Side-chain recognition between a minibinder and lytic transglycosylase A

The starting design is an 87-residue, four-helix minibinder that lays its second helix across a largely helical face of its target, endo-type membrane-bound lytic murein transglycosylase A from Enterobacterales. All structures and binding effects described here are computed, and none is measured.

Target sequence, which may cover only part of the protein: MFQSRNYLFDPASNIDTGTAYLAILQNTYLGSISNPTSRRYAVITAYNGGAGSVLKVFSSDRTKAPDVINRMSPGDVYETLTTKHPSGESRNYLKKVNNAQKSYRR

Starting binder: MSEEKKTIKEGVEELKRRVENLPNVSEEEREAYARQLAEDIKILALIATLAYGLPDAMKRIGKMGLTAGEYLDALEAAISAQEAAEQ

The predicted pose of the binder on its target:
């Protein structure tokens, strides 16, 4: 299509979509998860697989899933997402991002 | 490992260098290089946003239609502003 283009690849459109979605995930779809570590795990997984799929792991009624999550330890939330989320890609994405985060410090 | 963990800001600088290197990548390899670079930027932006609590800033940056280099500059500025606010 754009065969005449020799200028640099522009990933801004992909980042734009992901960045806006991250804000919606954290503040709206998953904002009622009270523990920040548990919320982080849910947000990372949902960033790959969608908020609905994450919430369904914890309850068939998505509106009740945050209550279920809030009764769990963050370690149990992580274990549940990395073993029971239906998408292997999303399970691996949570592991990949969590591991990558360990290689950085602020 | 022979080096200490890098900071998130050092990670941003490495990505900027990879963006700047794009013209030097062979035409055959350029698309794969750019796709991997875009994924690595997305992951580091996610890590930074969660580590610093930046989702509102990153939402604004995401709407600006920036090039990859401009996006990384804006990300670095958002990190620096948050660090200043935490003092």

At the centre, binder L46 sits among target L22, Y47, Y93 and V97, while binder I47 lies against target A100, Q101 and Y104. On one flank, the backbone near the binder's N-terminus hydrogen-bonds to target R105. On the other, binder I41 and Y71 meet target I15. Salt bridges join binder E39 to target K96 and binder E86 to target R106. Each new design is made from, and compared with, the best one so far, called the template.

For binding to the target, L46F/M58Q/K63Y is predicted to be detrimental. F46 keeps target L22 and Y47 but loses Y93 and V97, the binder shifts, and its K5 gives up a backbone hydrogen bond to target R105. The other two positions keep their contacts. A ring that fits the central site poorly is the likely cause, though the mutations are not separated.

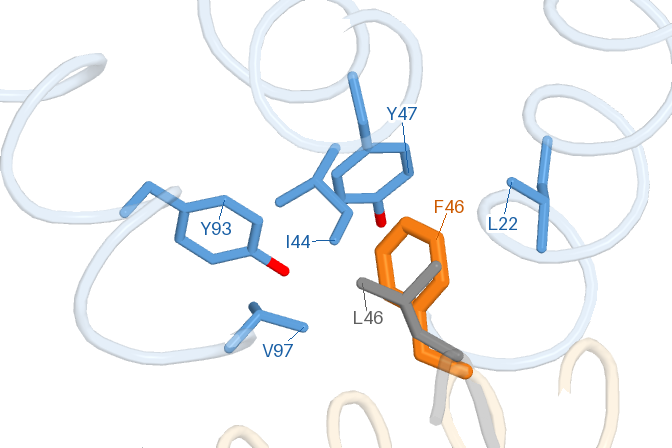
L46F among target L22, I44, Y47, Y93 and V97, with the old side chain gray, the new one orange and target residues blue. In every panel, a dashed line is a polar contact in that particular model; some don't hold up in repeat predictions, and the text doesn't count them.

According to the structural model, E86L leaves binding to the target essentially unaffected. Leucine in helix 4 cannot form the salt bridge and only grazes target R106, which also loses contact with binder A51. The ion pair may be worth little, as is common where water competes for the charges. The template stays.

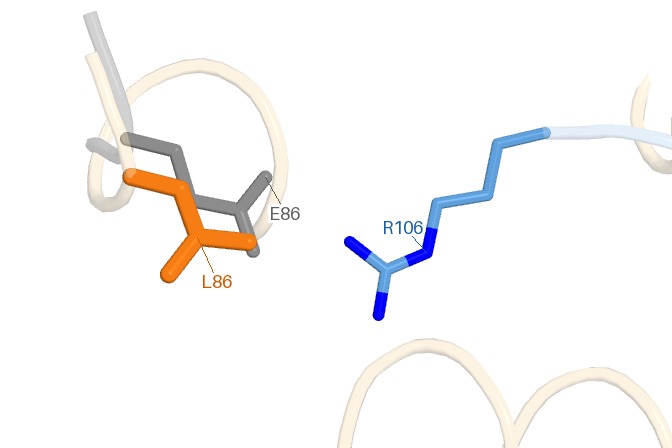
E86L beside target R106, with the old binder superimposed on the new pose.

A34I seems to leave predicted affinity intact. Alanine at this helix 2 position has no steady partner, whereas isoleucine reaches target F9, and binder K63 gains a backbone hydrogen bond to target D16. These peripheral additions bring no clear advantage, and the mutation is not kept.

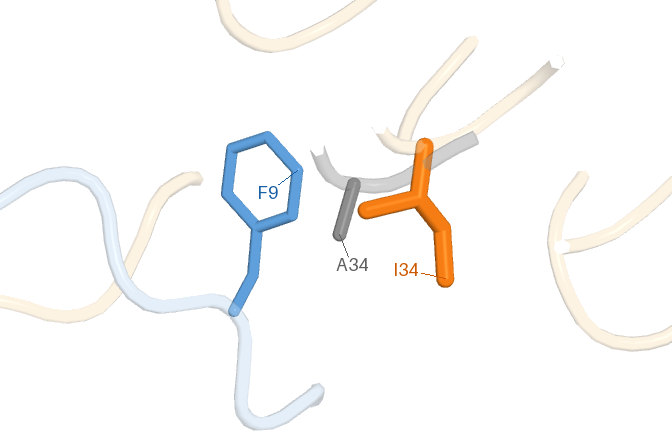
A34I beside target F9.

Basically, E39G/I43K/L50K pushes predicted binding far downward, leaving no reliable placement for the binder. In the template, E39 pairs with target K96, I43 lies against the same lysine, and L50 covers target I44. The mutations remove an acid, put a positive charge near target K96 and another on a nonpolar patch, and introduce a glycine that may loosen helix 2. Any of these could contribute.

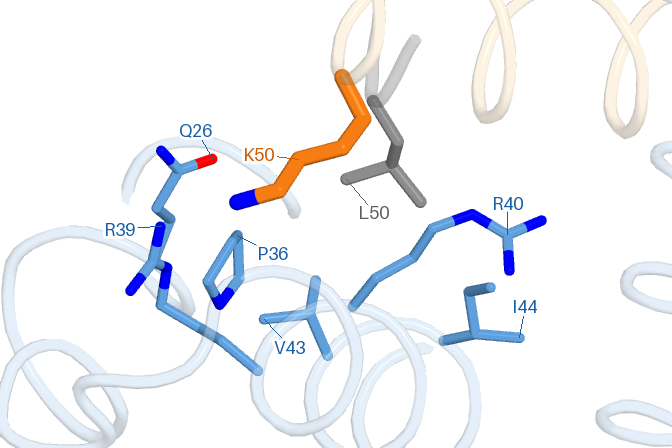
L50K with target Q26, P36, R39, R40, V43 and I44.

With Y71F, the binder is expected to bind more tightly. The helix 4 ring loses only its hydroxyl and still rests on target I15. The new contacts appear on helix 2, where I43 reaches target V97 and L46 reaches target I44. A less polar ring may let the whole binder settle more closely. This design becomes the template.

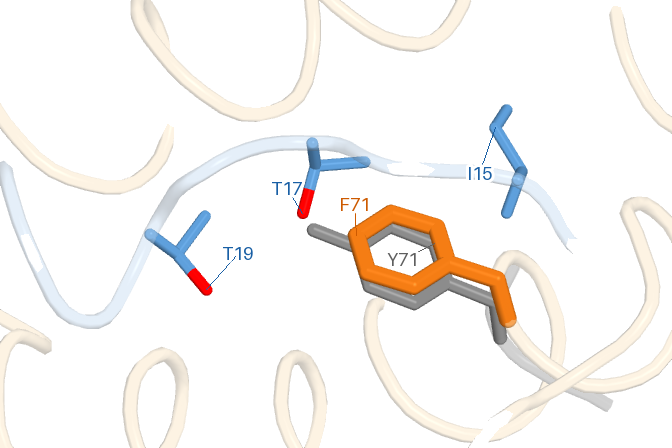
Y71F with target I15, T17 and T19.

For binding to the target, L66V is computed to be detrimental. L66, in the loop before helix 4, has no steady target contact, and valine merely brushes target A12. The contacts do not explain the loss, although a shorter, β-branched residue might alter the loop's shape.

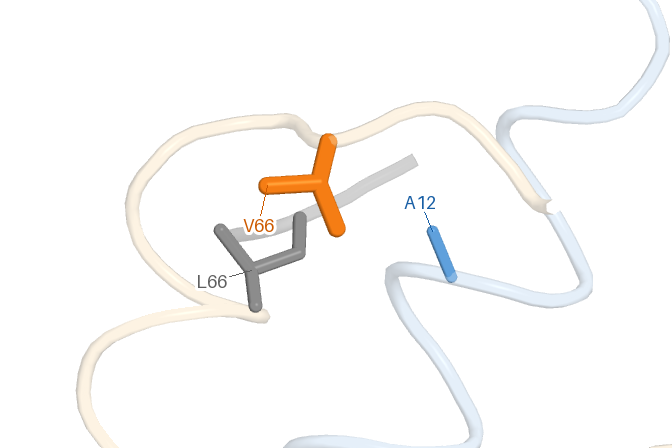
L66V beside target A12.

According to the structural model, L46Y greatly decreases binding to the target. Tyrosine retains target L22 and I44 and adds V43, but loses Y47, Y93 and V97. The binder shifts, drawing its T49 off target L22 and its L50 off target I44. This single mutation suggests that the central site suits a compact aliphatic group and cannot take a long, hydroxyl-tipped ring without displacing helix 2.

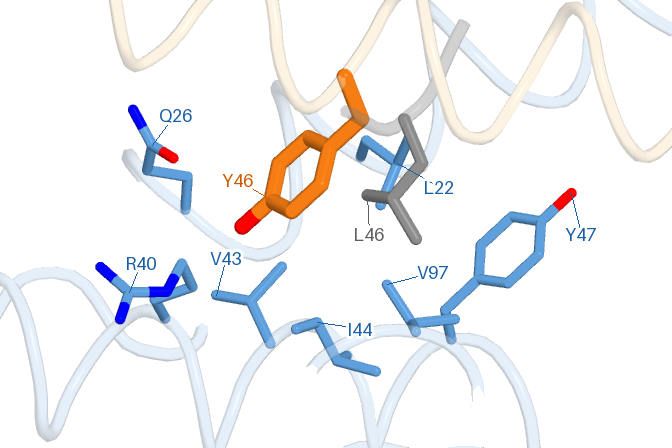
L46Y with target L22, Q26, R40, V43, I44, Y47 and V97.

I8Y/L44F/F71Y seems to leave modelled affinity about where it is. Binder Y8 and F44 both stay on target Y104, with Y8 extending to R105 and R106, and the restored Y71 hydrogen-bonds to target T19. However, binder L46 loses target I44, a contact that arrived with Y71F. The larger rings may offset the cost of restoring the hydroxyl. The template keeps I8, L44 and F71.

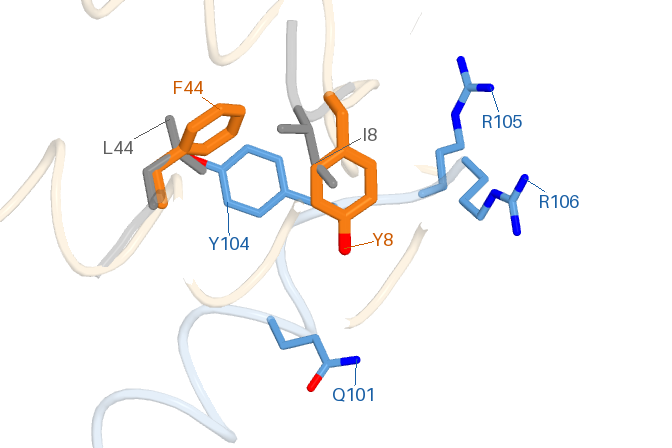
I8Y and L44F with target Q101, Y104, R105 and R106.

Basically, T7I/V19A/L46N pushes computed binding steeply downward, and no dependable bound arrangement emerges. In the template, T7 lies against target R105 and R106, V19 only skims target R5, and L46 fills the central site. Asparagine is close to leucine in size, but its amide is costly to bury without hydrogen-bond partners. L46N is thus the chief suspect, though not tested alone.

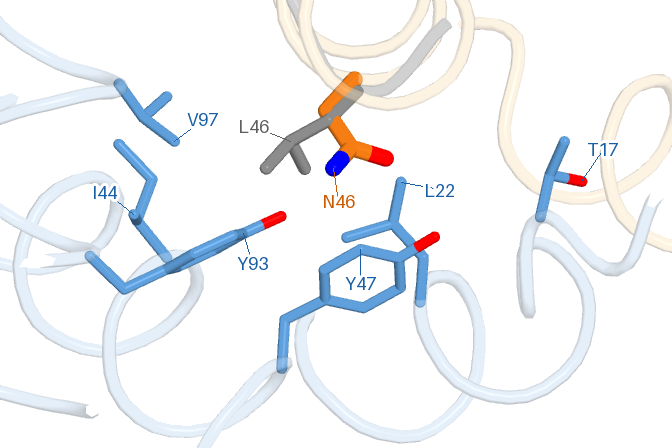
L46N, superimposed on the template's pose, with target T17, L22, I44, Y47, Y93 and V97.

With E39Q/I47M/G65A, the binder is expected to bind much less tightly. Q39 loses the salt bridge to target K96, M47 meets the same target A100, Q101 and Y104 as isoleucine does, and position 65 still has no steady partner. The lost charge pair is the visible change, but a more flexible methionine or the removal of a loop glycine could matter as well.

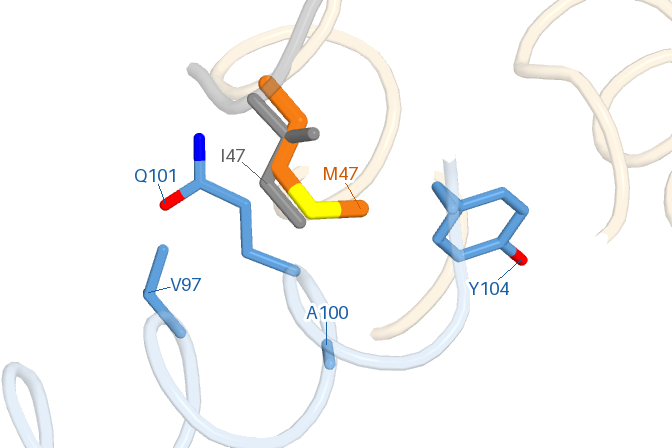
I47M with target V97, A100, Q101 and Y104.

For binding to the target, A34S is predicted to be neutral. In the current template A34 rests on target F9, whereas serine only brushes Y7 and F9. Binder K42 and T67 pick up target T17 and A12, respectively. As with isoleucine earlier, the position appears tolerant, and alanine is retained.

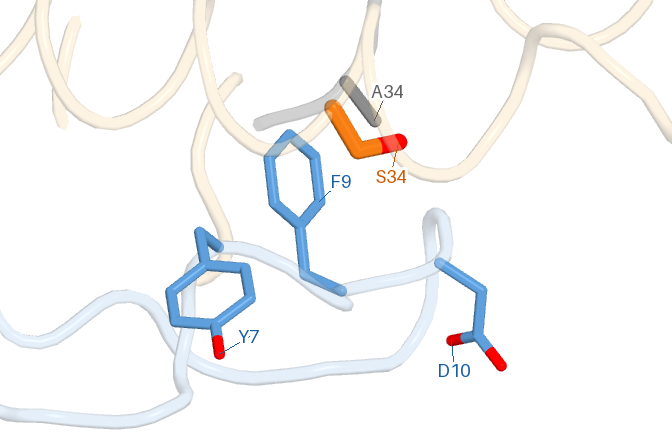
A34S with target Y7, F9 and D10.

According to the structural model, K6M/F71L/E86A sharply decreases binding to the target. M6 keeps the backbone hydrogen bond with target R105 but loses the one with S103. L71 touches target A12 and I15, while binder A86 and A51 both let go of target R106. Since E86L sheds the same salt bridge harmlessly, suspicion falls more on the missing ring at 71 or on the combined losses.

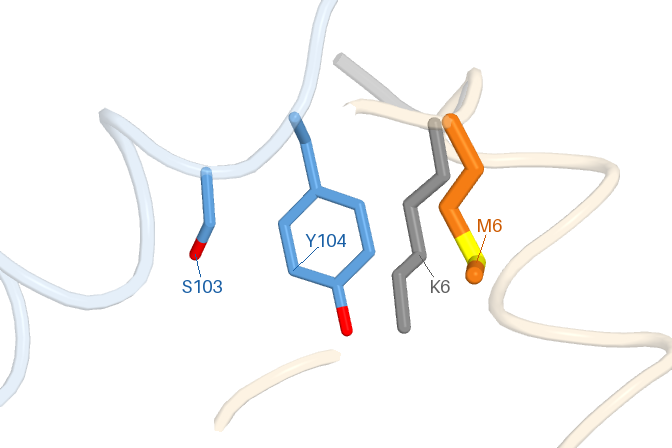
K6M with target S103 and Y104.

K6M/T49F/K59D seems to enhance predicted affinity. Where T49 in helix 2 touches only target L22, phenylalanine spreads over L22, A23 and Q26. M6 preserves the backbone pairing with target S103 and R105, and D59, like the lysine before it, hardly meets target T19 and A20. In helix 3, M58 and G62 gain backbone hydrogen bonds to target A20 and T19, although binder L46 leaves target L22 and binder P55 leaves target A23. The broader cover of F49 is a plausible source of the gain, but is not isolated. All three mutations enter the template.

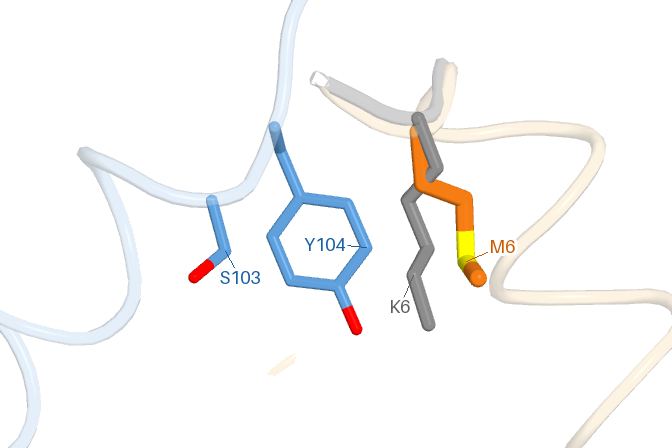
K6M beside target S103 and Y104.

Basically, Y52I pushes modelled binding far downward. Isoleucine at this helix 2 position still touches target R106, but binder A51 no longer does, and binder A34 and K42 lose target F9 and T17. A flat aromatic ring can lie against an arginine's guanidinium group in a way that isoleucine cannot, which may explain why contact alone is not enough.

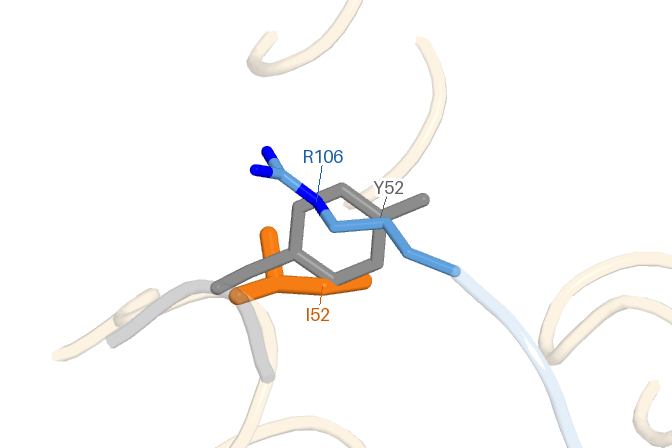
Y52I beside target R106.

With A34M/G65H/F71L, the binder is expected to bind less tightly. The template's F71 covers target I15, T17 and T19, whereas leucine only grazes I15 and D16. M34 loses target F9, H65 skims target S13 and D16, and binder L66 loses its backbone hydrogen bond with target I15. The result again points to a need for a ring at 71, though F71L never appears alone.

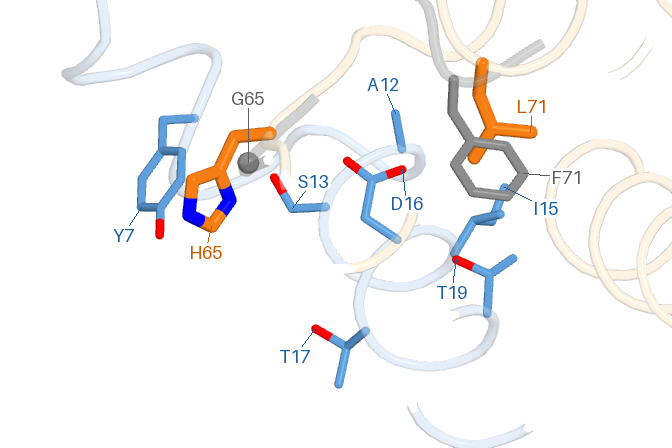
F71L and G65H with target Y7, A12, S13, I15, D16, T17 and T19.

For binding to the target, F49Y/I61L/E86K is predicted to be strongly detrimental. Y49 hydrogen-bonds to the backbone of target L22 and A23 but no longer lies against A23 and Q26. L61 loses a faint contact with target T19, and K86 replaces the salt bridge with a like charge near target R106. The binder shifts, and its M58 loses the backbone bond with target A20. Either accommodating the hydroxyl or charge repulsion could be responsible. The template is unchanged.

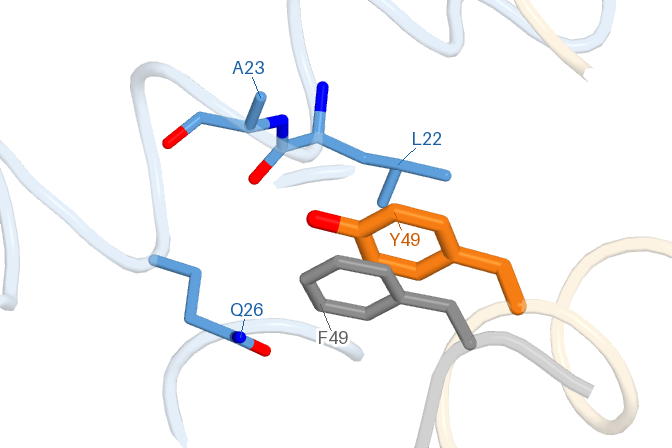
F49Y with target L22, A23 and Q26.

The best design overall carries K6M/T49F/K59D/Y71F. Its interface is modelled with confidence, and it is predicted to bind far better than the starting design.

Final binder: MSEEKMTIKEGVEELKRRVENLPNVSEEEREAYARQLAEDIKILALIAFLAYGLPDAMDRIGKMGLTAGEFLDALEAAISAQEAAEQ

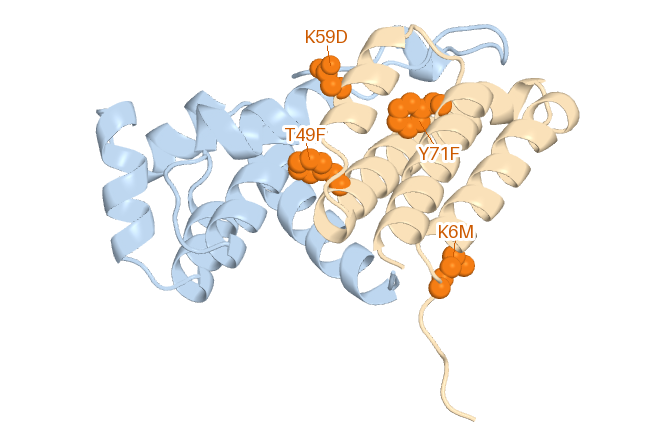
The final complex, with the target pale blue, the binder pale orange and the side chains of K6M, T49F, K59D and Y71F as orange spheres.

The predictions favor a binder whose second helix presents aliphatic side chains at 43, 46, 47 and 50 to the target surface running from I44 and Y47 to V97 and Y104. Position 46 does best with leucine: tyrosine is harmful on its own, and designs carrying phenylalanine or asparagine there also lose ground. Around this core, the favored residues are aromatic: F71 over target I15, T17 and T19, Y52 against target R106, and probably F49 across target L22, A23 and Q26. Plain rings appear preferable at 49 and 71, even where a hydroxyl can find a hydrogen bond.

The favored design also keeps the backbone of binder residues 5 to 8 paired with the target's C-terminal stretch, and E39 opposite target K96, although that acid is only ever removed alongside other mutations. Binder position 34 tolerates isoleucine or serine, and 86 tolerates leucine. The changes to avoid are isoleucine at 52, valine at 66 and, on evidence from combined mutations, lysines on the nonpolar face of helix 2 and leucine in place of the ring at 71.